Researcher: The target is a bacterial DUF2249 domain-containing protein: MTTPSPSPSPSPSAPDIVNAYPFDARGIARRFRHSAIFGALDALQPGEAMRFVNDHDPLPLLDQLRQRFEDRLVIEYRQREVGAIVIDFIVVA

The starting antibody Fv, numbered sequentially along each chain, is: VH: QVQLQQSGPRLVRPSQTLSLTCAISGDSITRQFRLWSWIRQSPSRGLEWLGRTLLTTSWINDYAVSVKSRITVNPDTSRNQFTLQLNSVTPEDTALYYCAREVTGGDKLVFGYWGQGTLVTVSS VL: QSALTQPASVSGSPGQSITISCTGTSSDVGGLDYVSWYQQHPDKAPKVLLYDVSKRISGVSSRFSGSKSGNTASLTISGLQAEDQADYHCSSLTILTLIVFGGGTKLTVL

Modelled complex:
């Protein structure tokens, strides 16, 4: 049994994140990344996030995520630096 | 049907600013994670990607190293268009300039939609 | 002075196969799998043929195939036809999220 205790929102417009799960793609073969990312996101419930880490800015993936999830996913960069891109994929519906 | 229509002057003097506009129909510049780019082509350098703008949580620009100090790509959301400004031009900037959008769908990063091209001559 | 190196020209006869190389570095062609190939006929904008090294855009003939080994990507055109005469450009994403192109290859069909 889980007792939800959502973190306070950092601002009125930011979604609350109940749990953030790390997902580091830098060690995953490119052949598997798409299926693993989409499958993991499909398993998350509203209030949960994937904290995605990649070695390069995954612009094609982000376009694809926006197409698939539309407004059910909030996409927020936490870090956009060479070798360590960090993005939260936040499930909101 | 996505179409990109270019406009702008075709002759620019050395040291001036090259300015081109790309008007978008059939798509919206405010669609998140669409990549809106400028590419040029010359006999000596072939195709050369110059830079892009895209909307994430905010507008981001990425520019080629070779022009990063002189280039600006700006969105114009009210007119559904984006612009290229290239400062301090020299005759080496003479080229056929294209605007382009990458093909959407999947994890591909390719330029599937191109403007008609604008041949810009930099000459005194 | 292109970031990726292609031969300036190649030629072949109808029905033959030809291969165009595209050589980069471990920071682009070698390190990532975002290589694309474009066909360009005179006075036309480039048209994408392949992406992600070997994947064909919908409607592109299976005569066009792509591969990569180390820092070199290759476009192979089998069963050459007259309409294949064009310029061919490779491109790659870099680890800095930038795009680089090859210098282009003029294919002549004899």
């Amino acid at each position: 049994m889980t007792t939800p205790s959502p973190s306070p929102s950092p601002s009125p417009s930011a979604p609350d994140i109940v749990n953030a799960y790390p997902f580091d793609a830098r060690g995953i073969a490119r052949r598997f990344r798409h299926s693993a990312i989409f499958g993991a996101l499909d398993a998350l419930q509203p209030g949960e996030a994937m904290r995605f880490v990649n070695d390069h800015d995954p612009l094609p993936l982000l376009d694809q995520l926006r197409q698939r999830f539309e407004d059910r996913l909030v996409i927020e960069y936490r870090q956009r630096e060479v070798g360590a891109i960090v993005i939260d994929f936040i499930v909101v519906a | 049907q996505v179409q990109l229509q270019q406009s702008g002057p075709r002759l620019v003097r050395p040291s001036q600013t090259l300015s081109l506009t790309c008007a978008i129909s059939g798509d919206s510049i405010t669609r998140q994670f669409r990549l809106w780019s400028w590419i040029r082509q010359s006999p000596s350098r072939g195709l050369e990607w110059l830079g892009r703008t895209l909307l994430t949580t905010s507008w981001i620009n990425d520019y080629a190293v070779s022009v990063k100090s002189r280039i600006t790509v700006n969105p114009d959301t009210s007119r559904n268009q984006f612009t290229l400004q290239l400062n301090s031009v020299t005759p080496e900037d003479t080229a056929l300039y294209y605007c382009a959008r990458e093909v959407t769908g999947g994890d591909k990063l390719v330029f599937g939609y191109w403007g008609q091209g604008t041949l810009v001559t930099v000459s005194s | 002075q292109s970031a990726l190196t292609q031969p300036a020209s190649v030629s072949g006869s109808p029905g033959q196969s030809i291969t165009i190389s595209c050589t980069g570095t471990s920071s682009d062609v070698g390190g990532l799998d975002y290589v694309s190939w474009y066909q360009q006929h005179p006075d036309k904008a480039p048209k994408v043929l392949l992406y992600d090294v070997s994947k064909r855009i919908s409607g592109v003939s299976s005569r066009f195939s792509g591969s990569k080994s180390g820092n070199t990507a290759s476009l192979t055109i089998s069963g050459l036809q007259a309409e294949d005469q064009a310029d061919y450009h490779c491109s790659s994403l870099t680890i800095l999220t930038l795009i680089v192109f090859g210098g282009g290859t003029k294919l002549t069909v004899l």

Modeller: All the structures and effects discussed here are a structural model's predictions, plausible but not verified by measurement.

Researcher: What does F to V at position 33 do in heavy CDR-H1?

Modeller: Predicted binding hardly changes, so the start remains the running best. The phenylalanine lies against target L62, D63 and I75, whereas the smaller valine reaches only L62. The pose shifts, and new contacts, including heavy I60 with target Y77, may compensate.

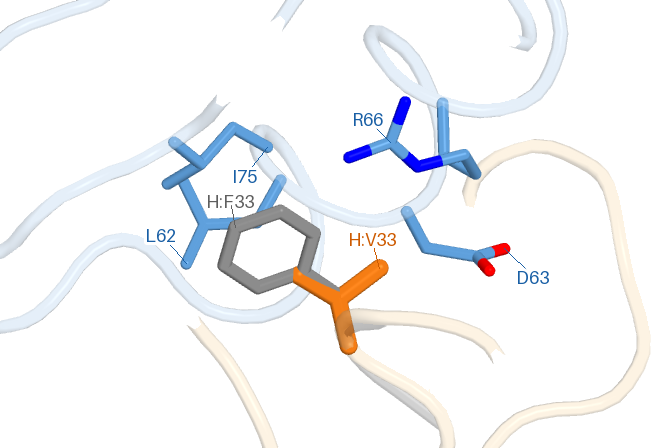
Heavy F to V at position 33, with the old side chain gray, the new one orange and target L62, D63, R66 and I75 blue. Only one of the repeated predictions is pictured each time, with dashes for its possible hydrogen bonds; the description keeps to bonds found in a majority of the models.

Researcher: And L to I at position 96, in light CDR-L3?

Modeller: The calculation has no real preference, and leucine stays. Both hydrophobic isomers rest against V82 in a target loop. Contacts with target L59 and P60 drop away elsewhere, at no evident cost.

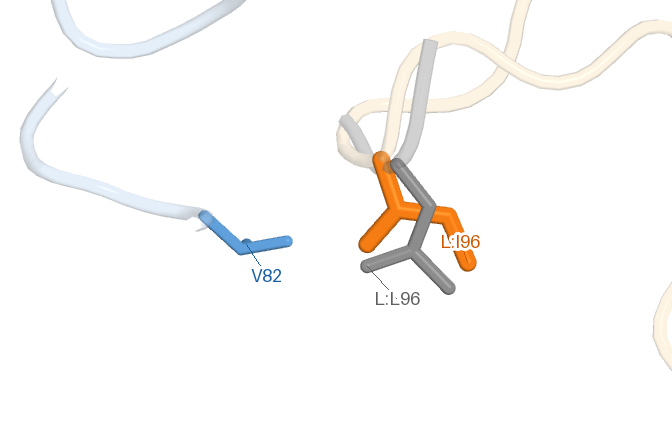
Light L to I at position 96, beside target V82.

Researcher: How about Y to F at position 34, in light CDR-L1?

Modeller: Binding is expected to be about the same, and the mutation is not kept. Either ring meets target H56, which suggests that the tyrosine hydroxyl adds little here.

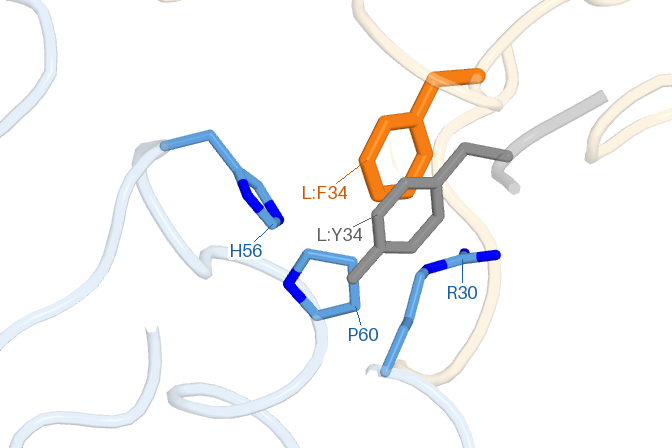
Light Y to F at position 34, with target R30, H56 and P60.

Researcher: What follows from Q to F at position 32, in heavy CDR-H1?

Modeller: It is predicted to weaken binding. Glutamine hydrogen-bonds to R66 on a target helix, and phenylalanine has no polar group to do that. This may explain the loss, though the model cannot place the variant reliably.

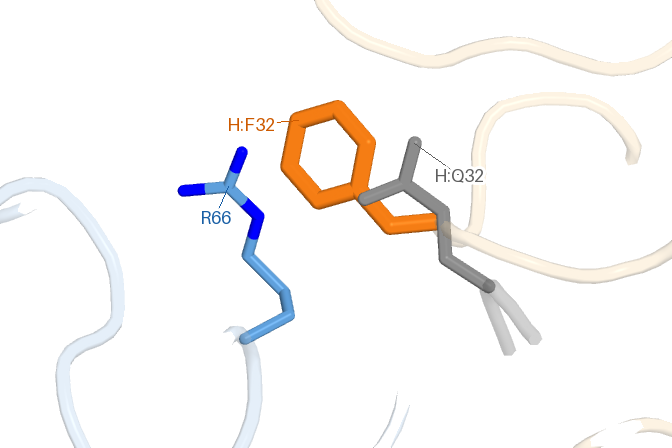
Heavy Q to F at position 32, near target R66.

Researcher: Suppose G to N at position 105 in heavy CDR-H3 comes with L to M at position 32 in light CDR-L1.

Modeller: The modelled interface is about as good as before, so neither is adopted. Glycine only grazes target D63 and Q67, and asparagine finds no lasting partner. Methionine, hydrophobic like leucine, preserves the contact with target H56.

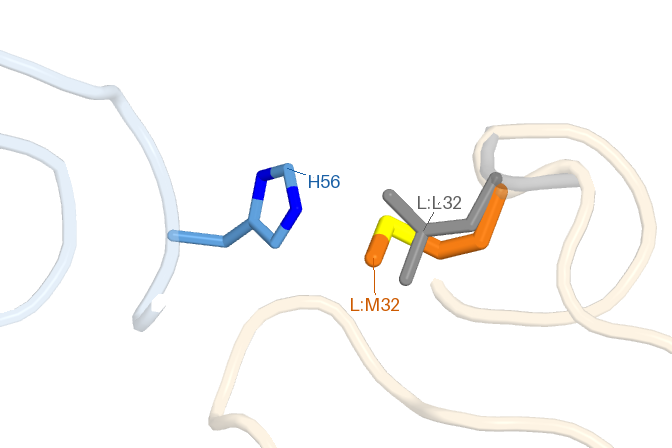
Light L to M at position 32, beside target H56.

Researcher: What about R to H at position 34, in heavy CDR-H1?

Modeller: That variant is less likely to bind, by the model. Arginine forms a salt bridge with target D63, which the shorter, mostly neutral histidine would struggle to replace. That is an inference, since the variant's pose is uncertain.

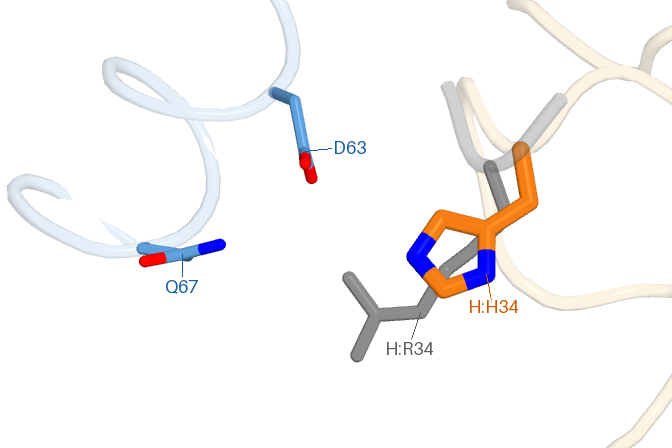
Heavy R to H at position 34, with target D63 and Q67.

Researcher: How does the heavy chain take L to F at position 54, in CDR-H2, with G to I at position 105?

Modeller: The pair is predicted to strengthen binding greatly, and becomes the running best. Leucine only brushes target L59, while the broader phenylalanine settles against that hydrophobic helix residue. Isoleucine has no stable target contact. The pose shifts, bringing heavy Q32 more fully against target R66 and moving heavy I60 from target R80 to Y77. Better cover of L59 is a plausible cause, but neither mutation is examined alone.

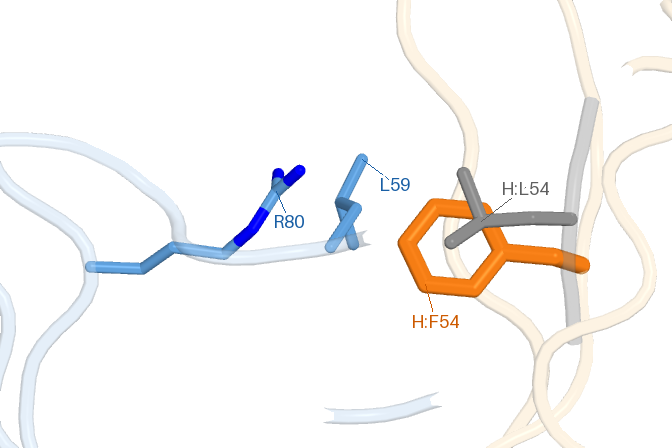
Heavy L to F at position 54, with target L59 and R80.

Researcher: On that background, what does K to L at position 108 do in heavy CDR-H3?

Modeller: The modelled interface deteriorates, so lysine stays. Both side chains merely skim target P60, so the added hydrophobicity seems to buy nothing. In the shifted pose, light Y34 meets target R30, but heavy Q32 loses its close fit against target R66.

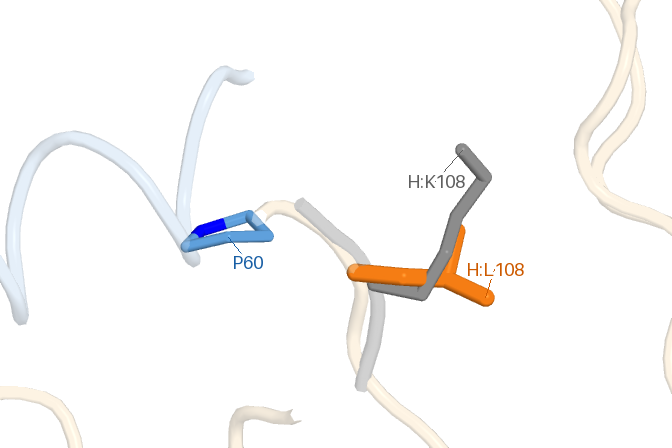
Heavy K to L at position 108, near target P60.

Researcher: And heavy Q to K at position 32, together with D to R at position 107 in CDR-H3?

Modeller: This is expected to be a weaker binder than the running best. Lysine gives up the hydrogen bond to target R66 and brings a positive charge toward it. The new arginine hydrogen-bonds to target H34, but the pose moves, leaving heavy R34 near the like-charged R66 and separating heavy T104 from target P60. Repulsion may contribute, though the blame cannot be divided.

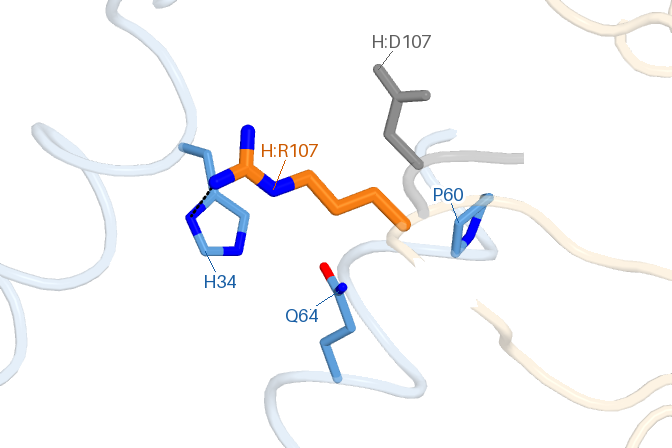
Heavy D to R at position 107, with target H34, P60 and Q64.

Researcher: What if heavy Q to Y at position 32 accompanies T to N at position 104 in CDR-H3?

Modeller: The calculation strongly disfavors the pair. Tyrosine lies against target R66 without the hydrogen bond. Asparagine keeps threonine's contact with target P60 and hydrogen bond to D63, but lets go of Q64. As the pose shifts, heavy R34 loses its salt bridge to D63, and the heavy G106 backbone its hydrogen bond to Q64. A new bond from heavy T57 to the target I75 backbone apparently cannot offset these polar losses.

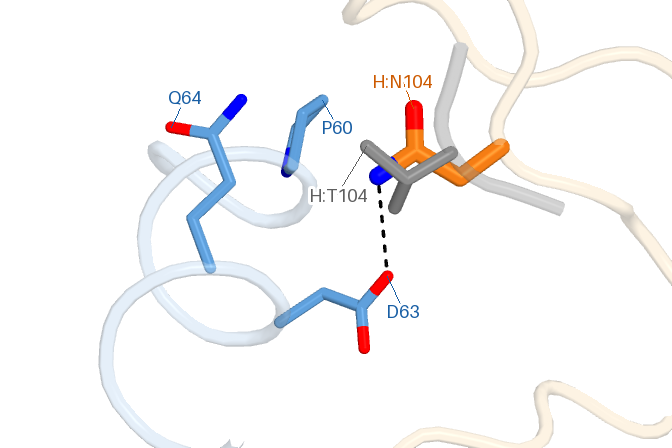
Heavy T to N at position 104, with target P60, D63 and Q64.

Researcher: Take heavy F to Y at position 54 with heavy K to G at position 108.

Modeller: Predicted binding is far weaker, and both are discarded. No dependable pose emerges, so explanations are tentative. Tyrosine could put a polar hydroxyl by the hydrophobic target L59, or glycine could loosen CDR-H3.

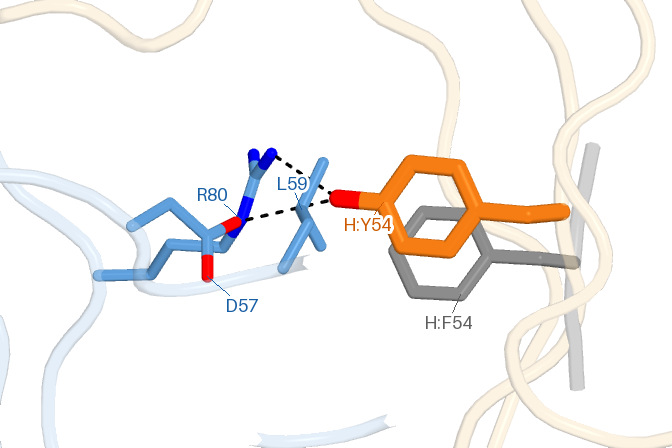
Heavy F to Y at position 54, with target D57, L59 and R80.

Researcher: What happens with R to G at position 52, in heavy CDR-H2?

Modeller: By the model, binding becomes much less likely. The arginine sits near target R80, so removing it might seem to relieve repulsion, yet the variant cannot be positioned with confidence. The contacts do not explain this; perhaps arginine supports the loop's shape. It is retained.

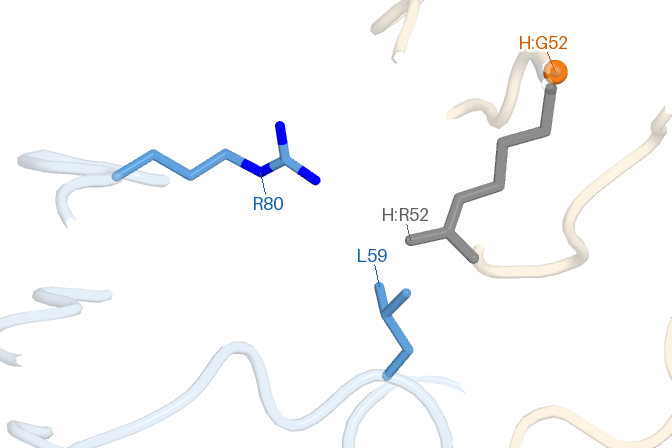
Heavy R to G at position 52, with target L59 and R80.

Researcher: And T to A at position 56, in the same heavy loop?

Modeller: The modelled interface improves, making this the running best. Alanine rests against Y77 on a target strand, as threonine does. A small nonpolar group may fit the ring more easily, though no contact is gained and heavy F33 loses one with target R66.

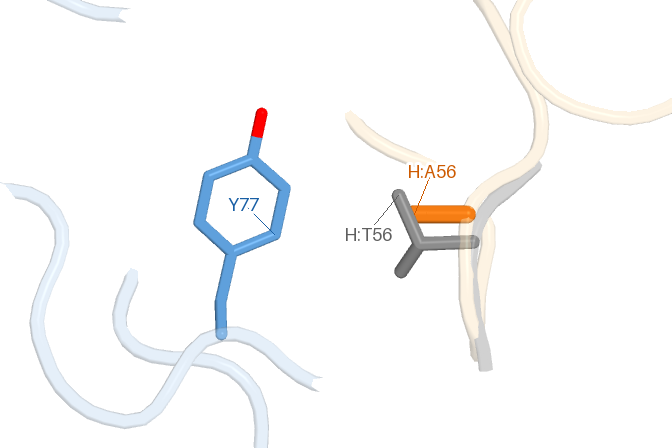
Heavy T to A at position 56, beside target Y77.

Researcher: What comes of heavy T to L at position 57, next door, plus light L to A at position 96?

Modeller: The calculation favors them, and both join the running best. Threonine scarcely reaches target I75 and E76, whereas the longer leucine lies along E76. Alanine largely withdraws from target V82. Added cover of the strand may outweigh that loss, but the individual effects are unknown.

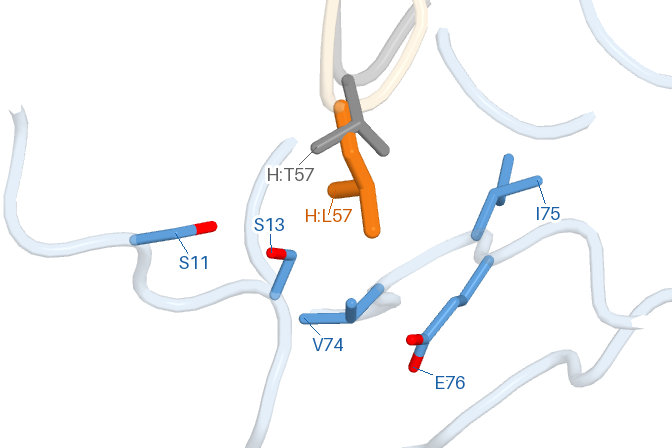
Heavy T to L at position 57, with target V74, I75 and E76.

Researcher: How about L to V at position 109 in heavy CDR-H3, with light L to Y at position 32?

Modeller: That is expected to be a much weaker binder, so both leucines stay. Valine still meets target P60, and tyrosine just reaches target D55, where light L32 now has no consistent contact. These small differences leave the large decline unexplained.

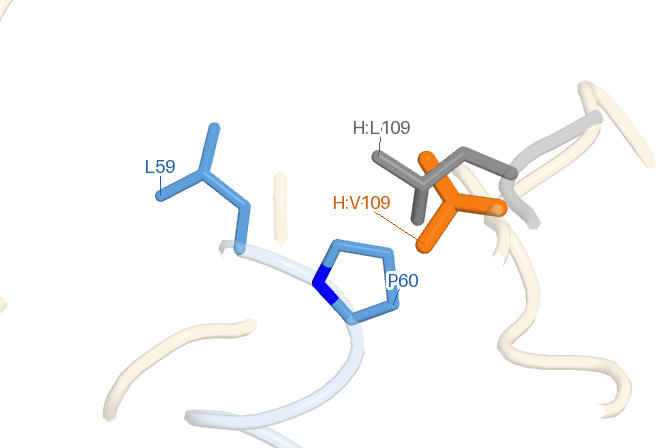
Heavy L to V at position 109, with target L59 and P60.

Researcher: What does I to W at position 99 do in light CDR-L3?

Modeller: It is predicted to strengthen binding and enters the running best. Neither residue holds a contact with the target, but heavy L109 and light T97 both close onto target L59. The bulky tryptophan may act indirectly, by bracing the loops around it.

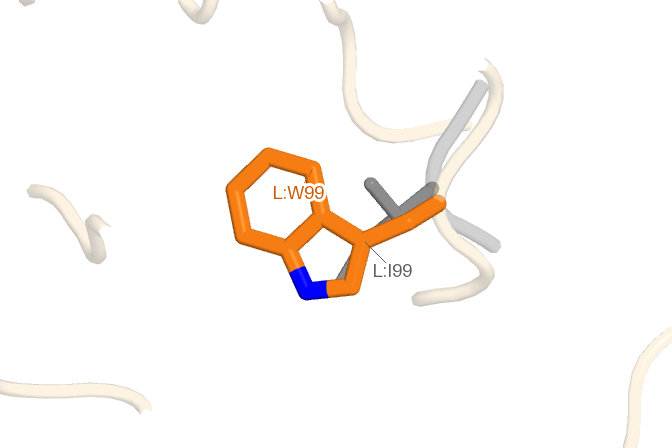
Light I to W at position 99, with no target residue near enough to show.

Researcher: And heavy T to H at position 104 with heavy D to W at position 107?

Modeller: The modelled interface deteriorates, and neither is kept. Histidine preserves the hydrogen bond to target D63 and touches more of the helix, while tryptophan hydrogen-bonds to target H34 and meets Q64. However, the salt bridge from heavy D107 to target R30 disappears, and it may be worth more than the added contacts.

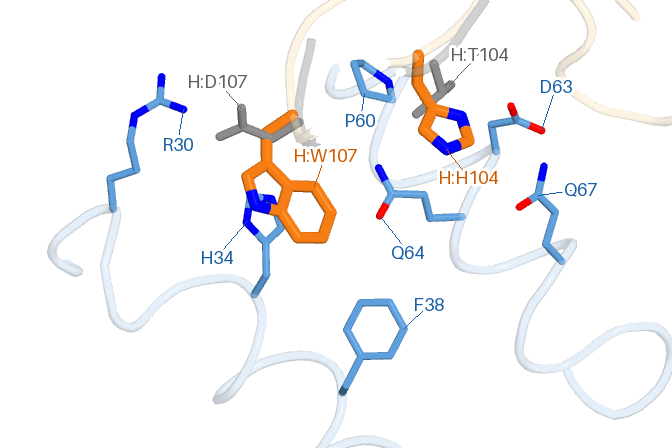
Heavy T to H at position 104 and D to W at position 107, with target residues including R30, H34, D63 and Q64.

Researcher: Which design is best overall?

Modeller: The one carrying heavy F54, A56, L57 and I105 with light A96 and W99. It has a confidently modelled interface and is expected to bind far more strongly than the start: VH: QVQLQQSGPRLVRPSQTLSLTCAISGDSITRQFRLWSWIRQSPSRGLEWLGRTFLALSWINDYAVSVKSRITVNPDTSRNQFTLQLNSVTPEDTALYYCAREVTIGDKLVFGYWGQGTLVTVSS VL: QSALTQPASVSGSPGQSITISCTGTSSDVGGLDYVSWYQQHPDKAPKVLLYDVSKRISGVSSRFSGSKSGNTASLTISGLQAEDQADYHCSSLTIATLWVFGGGTKLTVL

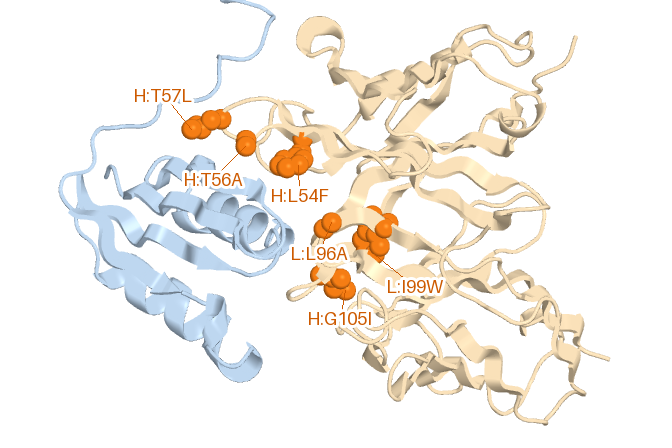
The whole final complex, with the target pale blue, the binder pale orange and side chains that differ from the start as orange spheres.

Researcher: So what does this target want from a binder?

Modeller: The predictions favor hydrophobic cover of its helix: heavy L35, F54 and L109, helped by light T97, around target L59, with L109 also on P60. Along the strand, they favor a small heavy A56 against target Y77, and the best design lays heavy L57 across V74 and E76.

Polar partners surround this patch. Heavy Q32, T104 and the G106 backbone hydrogen-bond to target R66, D63 and Q64, respectively. Acidic side chains meet the target's arginines, heavy D62 at R80, and heavy D107 and light D33 at R30.

The calculation argues for keeping heavy R34, R52 and K108, although their final contacts do not show why. It disfavors aromatic or positive residues at heavy 32 and, on evidence from paired mutations only, bulky replacements for heavy D107. Extra contacts that come at the cost of a hydrogen bond or salt bridge tend to lower predicted binding.